The starting design was a 65-residue helical minibinder, set against a winged helix-turn-helix DNA-binding protein from Moorella.

Target sequence: MDSQYAVLDCLQKSDNLTQRDIAHRTGLSVGGVNLVLKKMVRKGLVKLEKVNGRSLRYILTPQGMAEKTRLAYQYMQSTYRQIVKTGRVLEEVVAERPEPVEQIIFYGPHDEVLEILKIAAGNLHIKHTTASCAADLAGLDGNTLVITWQAGEEYQPPQGVEGVNIIDRL
Starting design: MEKEDLEYLRTFSREGLEKYILIMYKKIGLAETDDDSEEGFEKIRNTPEFKEFFDMFLDEIYNSQ

This is the structural model for those sequences.
């Protein structure tokens, strides 16, 4: 995420932060925060405001709010292909089966990839459930496909289970 | 956004697209909460900020030809 976005987001959430507070929250250096803020004040995205005479705070202007939204949308566009790829990989894996897949079991942690996979399975009109341990994979019928997406031996489909780990396709 | 990606997304229901965007909205740090429950997603869905963001996404999906 752009350093300008990180600072703007920080100021939207709190208006009484020091440059050191902003640096801590954003992971930027204090010097880097200072440079970004100076540029933003010059551009009219942020203004300095006196509070009770001598205290200064950084205030997001309407232009700064608009710039934050624009940067967020640009960032979303740059990551868009990754989300589409997860859904397409599921579609491809299902289509590659020699027999129709009647049910999918997603075996792994409850993370955002799982949520995207569930949306994609719904779009394919395929029944799906989740499993978090190998015991949940016992007694599966022949038209069930197990999908995993994590590295590591603990998330490999067990022996005798028809499954695909998709991590290398993502 | 590539034309193939737009065509793929157009195969999804509005509800599916909204859930995609909710997930992304949280991932890129726009959401005020880390609550991943359905209640947490519902709170985000009902904000004017999210509704505007989602409308921009739909416009790109359906009107970027």
């Amino acid at each position: 995420m752009d350093s300008q976005y990180a600072v703007l987001d920080c100021l939207q959430k709190s208006d009484n932060l020091t440059q050191r507070d902003i640096a801590h929250r954003t992971g930027l250096s204090v010097g880097g925060v200072n440079l970004v803020l100076k540029k933003m004040v010059r551009k009219g995205l942020v203004k300095l405001e006196k509070v009770n005479g001598r205290s200064l705070r950084y205030i997001l202007t309407p232009q700064g709010m608009a710039e934050k939204t624009r940067l967020a949308y640009q960032y979303m566009q740059s990551t868009y292909r990754q989300i589409v790829k997860t859904g397409r990989v599921l579609e491809e894996v299902v289509a590659e089966r020699p027999e129709p897949v009647e049910q999918i079991i997603f075996y792994g942690p409850h993370d955002e990839v799982l949520e995207i996979l569930k949306i994609a399975a719904g779009n394919l009109h395929i029944k799906h459930t989740t499993a978090s341990c190998a015991a949940d994979l016992a007694g599966l019928d022949g038209n069930t496909l197990v999908i995993t997406w994590q590295a590591g031996e603990e998330y490999q489909p067990p022996q005798g289970v028809e499954g695909v780990n998709i991590i290398d396709r993502l | 956004m590539e034309k193939e990606d737009l065509e793929y997304l157009r195969t999804f229901s509005r509800e599916g697209l909204e859930k995609y965007i909710l997930i992304m909205y949280k991932k890129i740090g726009l959401a005020e909460t880390d609550d991943d429950s359905e209640e947490g997603f519902e709170k985000i869905r009902n904000t004017p900020e999210f509704k505007e963001f989602f409308d921009m996404f739909l416009d790109e999906i359906y009107n970027s030809q």

Every structure and every binding effect described here was inferred by computation; none was observed in an experiment. Residue numbers run along each chain, and target residues are labeled as such.

The binder lay mainly against two stretches of the target, residues 68–91 and 111–123. From helix 1, D5, Y8 and L9 lined target Y80 and V84, and Y8 also hydrogen-bonded to the backbone of G87. Just beyond, T11 hydrogen-bonded to target N123, while F12 sat against I119, A120 and N123. Helix 2 ran through the middle: Y20, I23 and M24 met mostly hydrophobic side chains, and K27 formed a salt bridge with target E112. In helix 4, F53, M56 and F57 covered target Y73, M76 and Y80, and E60 hydrogen-bonded to Y73 and Q77.

The first round tested D5M + G29W. Predicted affinity was lower, so the starting design remained the current lead. M5 still lay against target Y80 and V84, and reached R81 too. W29, in a loop, found no lasting partner, and Y8 lost its hydrogen bond to the G87 backbone. That lost polar contact may have contributed, but the two edits were not separated.

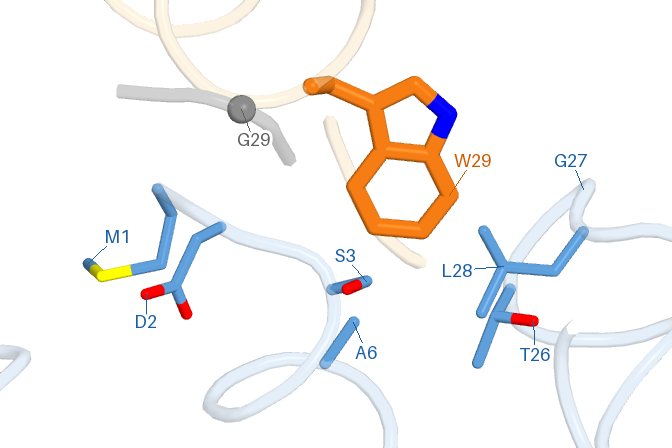
Close-up of G29W, with the old side chain gray, the new one orange, and target residues M1, D2, S3, A6, T26, G27 and L28 blue. In every panel, a dashed line is a polar contact in that particular model; the text follows the consensus of the predictions, so the two can differ.

The next round's edits were M1Y + F12Q. The calculation disfavored the pair, and the current lead stayed. M1 had rested on target Y80; Y1 held nothing steadily. F12 had filled a patch formed by target I119, A120 and N123, whereas Q12 made only slight contact with E91 and N123. A polar side chain probably suited that largely hydrophobic patch less well.

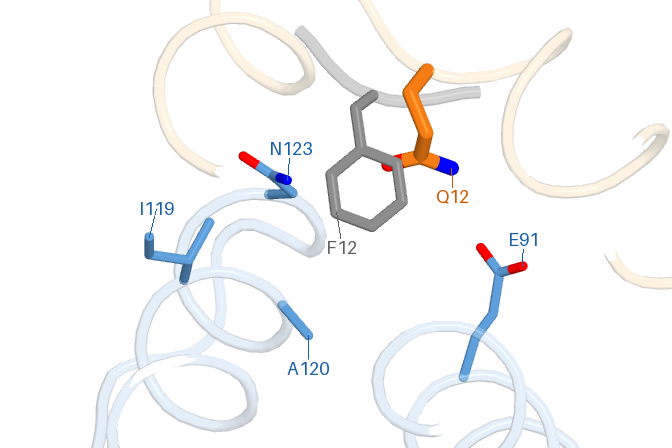
Close-up of F12Q near target E91, I119, A120 and N123.

E2Y + F57V followed. The pair was predicted to be harmless, with affinity about unchanged, and it was not carried forward. Y2 gained contact with target R81, where E2 had touched nothing steadily. V57 kept target Y80 but gave up M76. Valine is smaller than phenylalanine but still hydrophobic, which may be why the swap was tolerated.

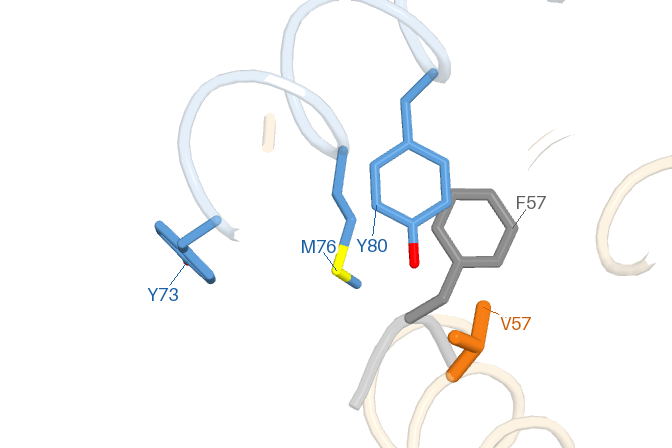
Close-up of F57V with target Y73, M76 and Y80.

The edits F12N + K27S came next. Their predicted effect was negative, and the current lead was kept. N12 only grazed target N123, losing I119 and A120. S27 had no charge to pair with target E112, so the salt bridge made by K27 vanished. Either loss could have counted against the pair.

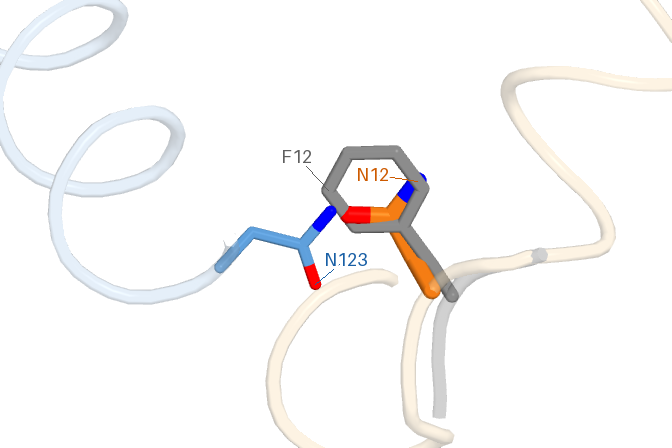
Close-up of F12N beside target N123.

Another round changed helix 2 with K19Y + I23E. Predicted affinity fell, and neither edit was kept. Position 19 moved from target I119 to E115, while E23 had only a faint contact with E112 in place of I23's firm one with E115. Placing a negative charge near acidic E112 and E115 was a likely drawback.

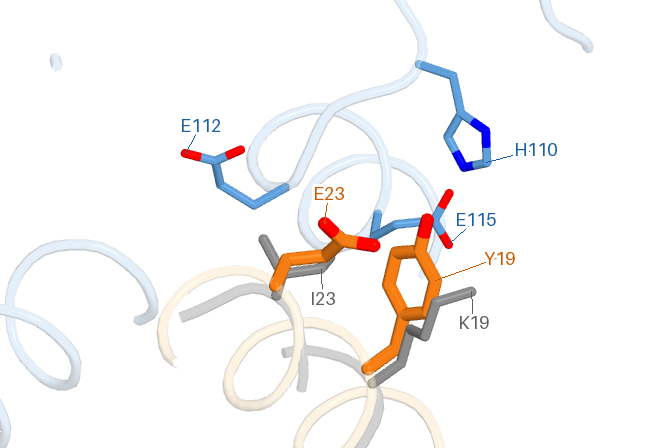
Close-up of K19Y and I23E with target H110, E112 and E115.

E4W + K19I was the next pair. It was predicted to be strongly harmful, and the current lead stayed. Before the edits, E4 had hydrogen-bonded through its backbone to target R88, and K19 had rested on I119. The model could not place the edited binder reliably, so its contacts offer no explanation.

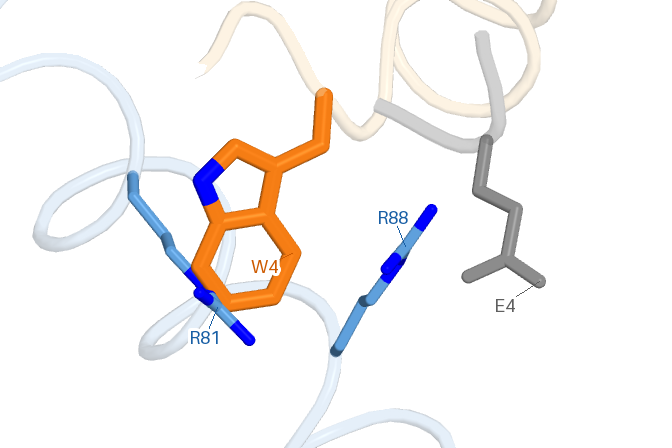
Close-up of E4W near target R81 and R88.

The edits E2G + I28V were then tried. The calculation saw essentially no difference, and the current lead was retained. G2, like E2, made no lasting contact. V28 traded target Y75 for M1 as the binder settled somewhat differently, and Y20 picked up T79 and a hydrogen bond to Q82. These gains and losses may have offset one another.

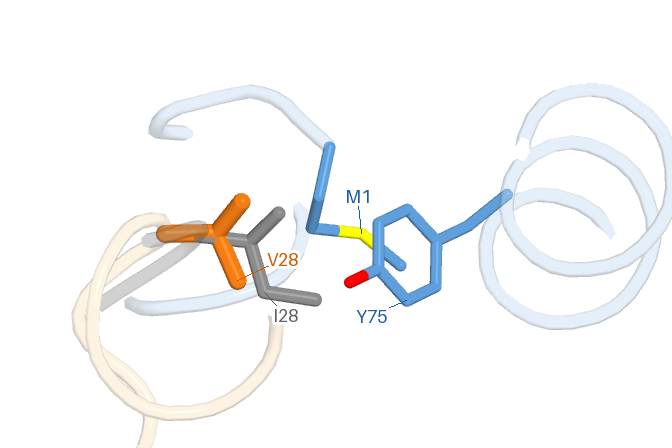
Close-up of I28V with target M1 and Y75.

I28A + D36F formed the next round. The pair was favored by the calculation and became the current lead. A28 kept I28's contact with target Y75 despite its smaller side chain. F36 reached E115, where D36 had touched nothing. Nearby, E2 (through its backbone) and D5 gained hydrogen bonds to target Y80, and M24 now touched Y80. The added contacts fit the gain, though credit cannot be divided.

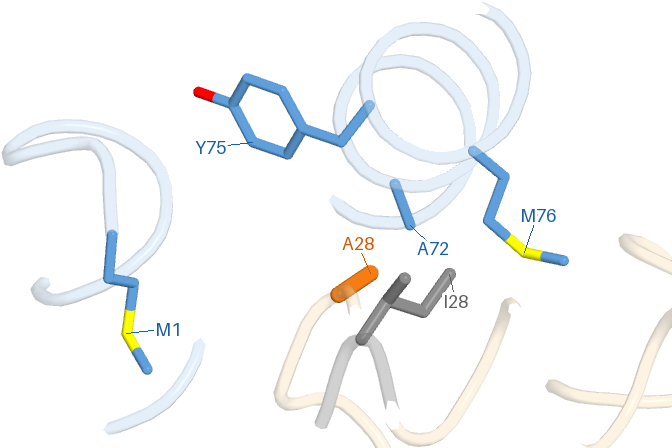
Close-up of I28A with target M1, A72, Y75 and M76.

From this lead, E4Y + M24R was tested. Predicted affinity was far lower, and the lead did not change. On paper R24 looked busy, with a salt bridge to target E112 and hydrogen bonds to T79 and Q82. But it gave up M76 and I83, the binder moved, and the hydrogen bonds from E2 and D5 to Y80 were lost. Y4 still touched R88. The contact list alone does not account for so large a drop.

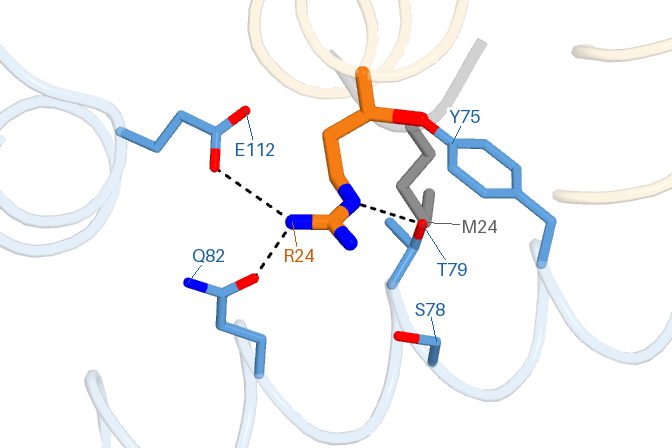
Close-up of M24R with target Y75, S78, T79, Q82 and E112.

T11S + F12L came next. The pair was predicted to be harmful and was dropped. S11 no longer made T11's hydrogen bond to target N123, and L12 kept N123 but lost I119 and A120. Leucine is hydrophobic but not aromatic, and may have covered less of the patch; the lost hydrogen bond is an equally open explanation.

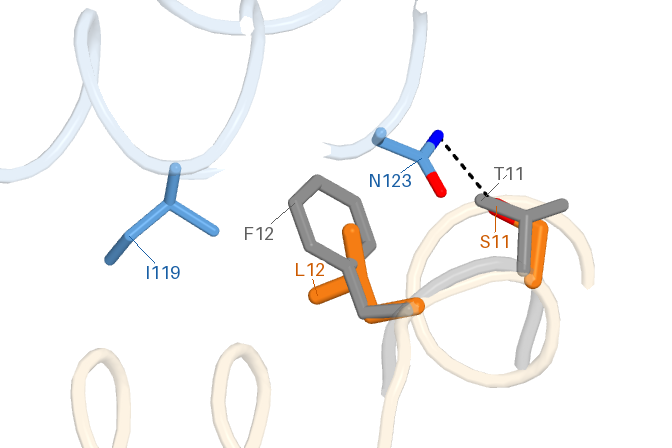
Close-up of T11S and F12L with target I119 and N123.

The following edits were M1I + F57D. The calculation strongly disfavored them, and the current lead stood. I1 still lay on target Y80. In this lead F57 had made only light contact with Y73, and D57 merely brushed M76 and Y80. The binder shifted, losing the hydrogen bonds from E2 and D5 to Y80. A charge facing this hydrophobic area was probably unfavorable, though M1I was not tested apart.

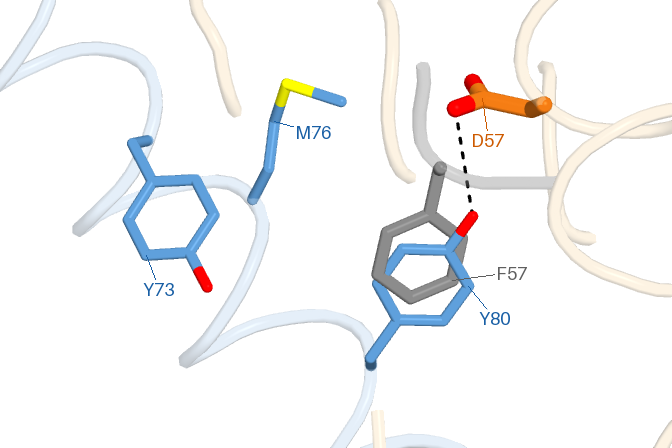
Close-up of F57D with target Y73, M76 and Y80.

Next came F12L + F36D. The predicted effect was negative, leaving the lead unchanged. L12 again kept target N123 while losing I119 and A120, and T11 lost its hydrogen bond to N123. D36 no longer met E115. Lost aromatic contact at both positions may explain the decline.

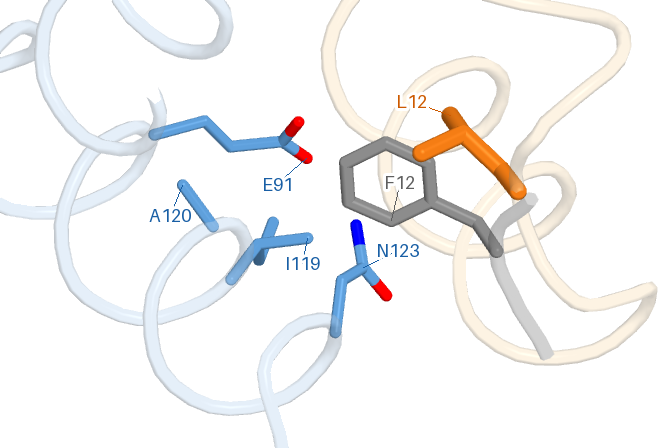
Close-up of F12L with target E91, I119, A120 and N123.

A further helix 2 pair was K19E + M24I. Predicted affinity was lower, and the current lead remained. Yet E19 still rested on target I119, and I24 still met M76, Y80 and I83. The losses lay elsewhere: F36 left E115, M56 left T69, and E60 lost some contact with Y73. The edited residues' own contacts do not explain the result.

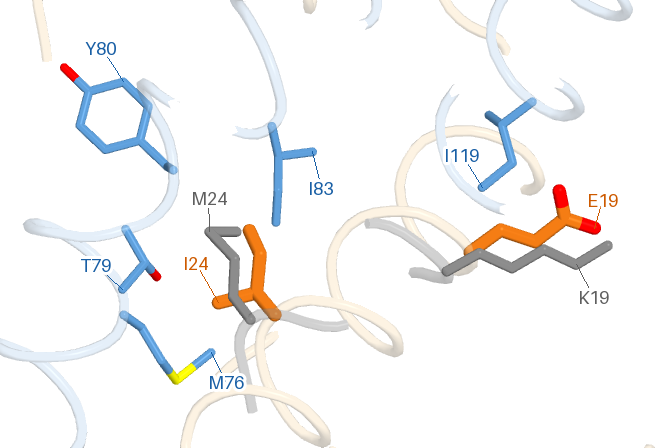
Close-up of K19E and M24I with target M76, T79, Y80, I83 and I119.

K27N + E60N were the next edits. They were predicted to be harmful and were not kept. K27 had paired with target E112, hydrogen-bonded to Q82 and touched T79; N27 kept just a hydrogen bond to E112. N60 held Y73 but lost Q77. The missing positive charge opposite E112 was a plausible cost.

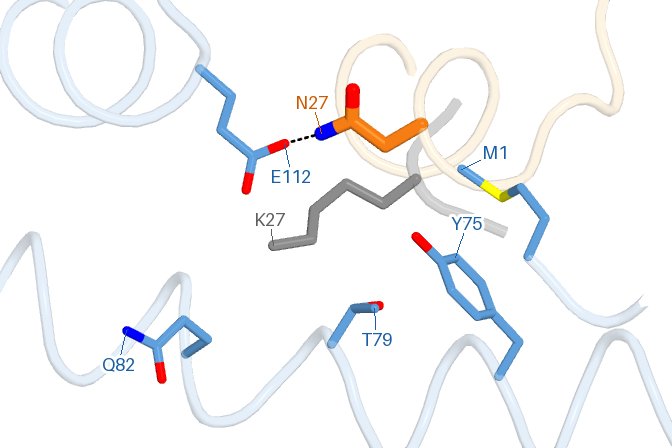
Close-up of K27N with target M1, Y75, T79, Q82 and E112.

The round after that tried M24D + F53I. Predicted affinity was higher, and the pair became the current lead. D24 still met target M76, Y80 and I83, and added a hydrogen bond to T79. I53 gave up A72 and Y73 but kept M76 and gained T69. The new polar contact at T79 may have helped, but F53I was never tested alone.

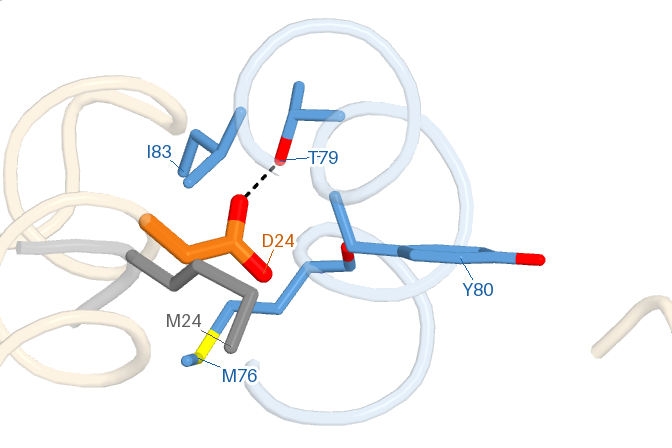
Close-up of M24D with target M76, T79, Y80 and I83.

On that lead, I23V + D24P was tried. The calculation disfavored it, and the lead stayed in place. V23 kept target I116 but lost I83 and E115. P24 kept its hydrophobic neighbors but not the hydrogen bond to T79. Proline also tends to disrupt a helix, a likely handicap here.

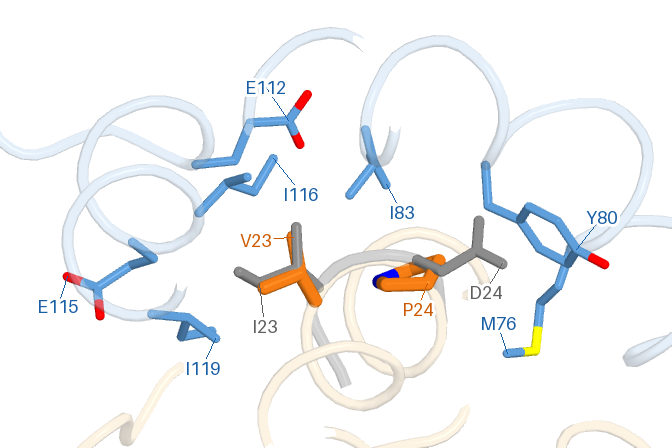
Close-up of I23V and D24P with target M76, Y80, I83, E112, E115, I116 and I119.

F57L + E60I followed in helix 4. Predicted affinity barely moved, so the current lead was kept. L57 held the same target residues, Y73 and M76. I60 lost the hydrogen bonds to Y73 and Q77 but still lay against Y73, and that remaining contact may have softened the loss.

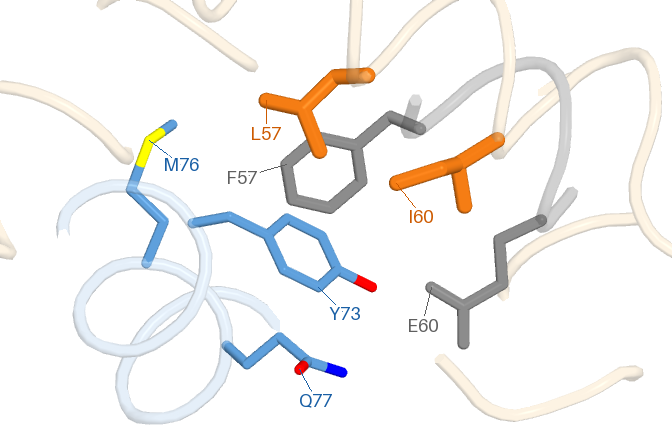
Close-up of F57L and E60I with target Y73, M76 and Q77.

The last round paired E4K + G40S. It was predicted to be helpful and became the current lead. This was not obvious from the contacts: E4 had formed a salt bridge with target R88, whereas K4 placed a second positive charge beside it. Position 40 touched nothing before or after. F57 gained Y80, while E2 and D5 lost hydrogen bonds to it. The contacts leave the gain unexplained.

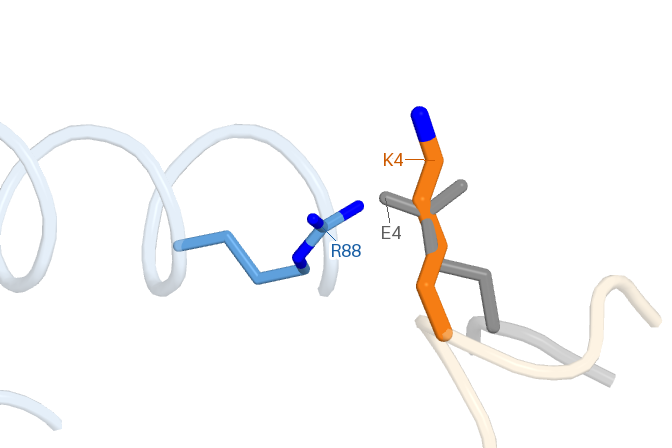
Close-up of E4K beside target R88.

That lead was the best design overall, with predicted affinity far higher than the start's and a confidently modelled interface. It carried E4K, M24D, I28A, D36F, G40S and F53I.

Final design: MEKKDLEYLRTFSREGLEKYILIDYKKAGLAETDDFSEESFEKIRNTPEFKEIFDMFLDEIYNSQ

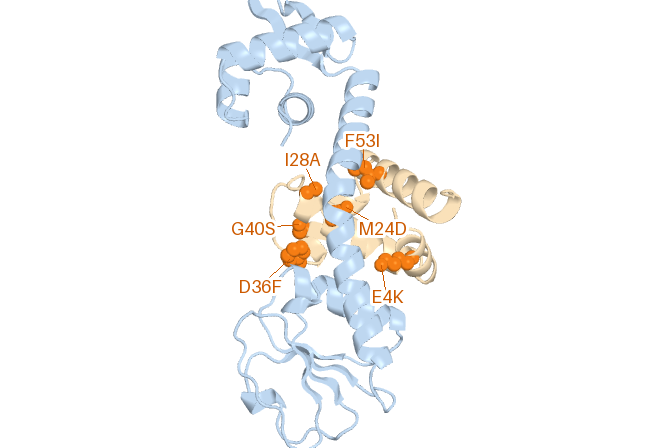
The whole final complex, with the target pale blue, the binder pale orange, and side chains that differ from the start shown as orange spheres.

For this target, the predictions favored a large aromatic at binder position 12, against I119, A120 and N123; asparagine, glutamine and leucine all fell short, each beside another edit. They favored lysine at 27, facing E112, over serine or asparagine. At 24, aspartate near T79 did best, while arginine, isoleucine and proline lost ground. Isoleucine at 23 fared better than glutamate or valine, and lysine at 19 better than tyrosine, isoleucine or glutamate. Position 57 accepted phenylalanine, valine or leucine, so it seems to need a hydrophobic side chain more than a particular one; aspartate there is best avoided. Alanine at 28 and phenylalanine at 36 came in together with a gain. At position 4, lysine did well and aromatics poorly, for reasons the contacts do not show. Since every round joined two edits, these remain leanings, not isolated effects.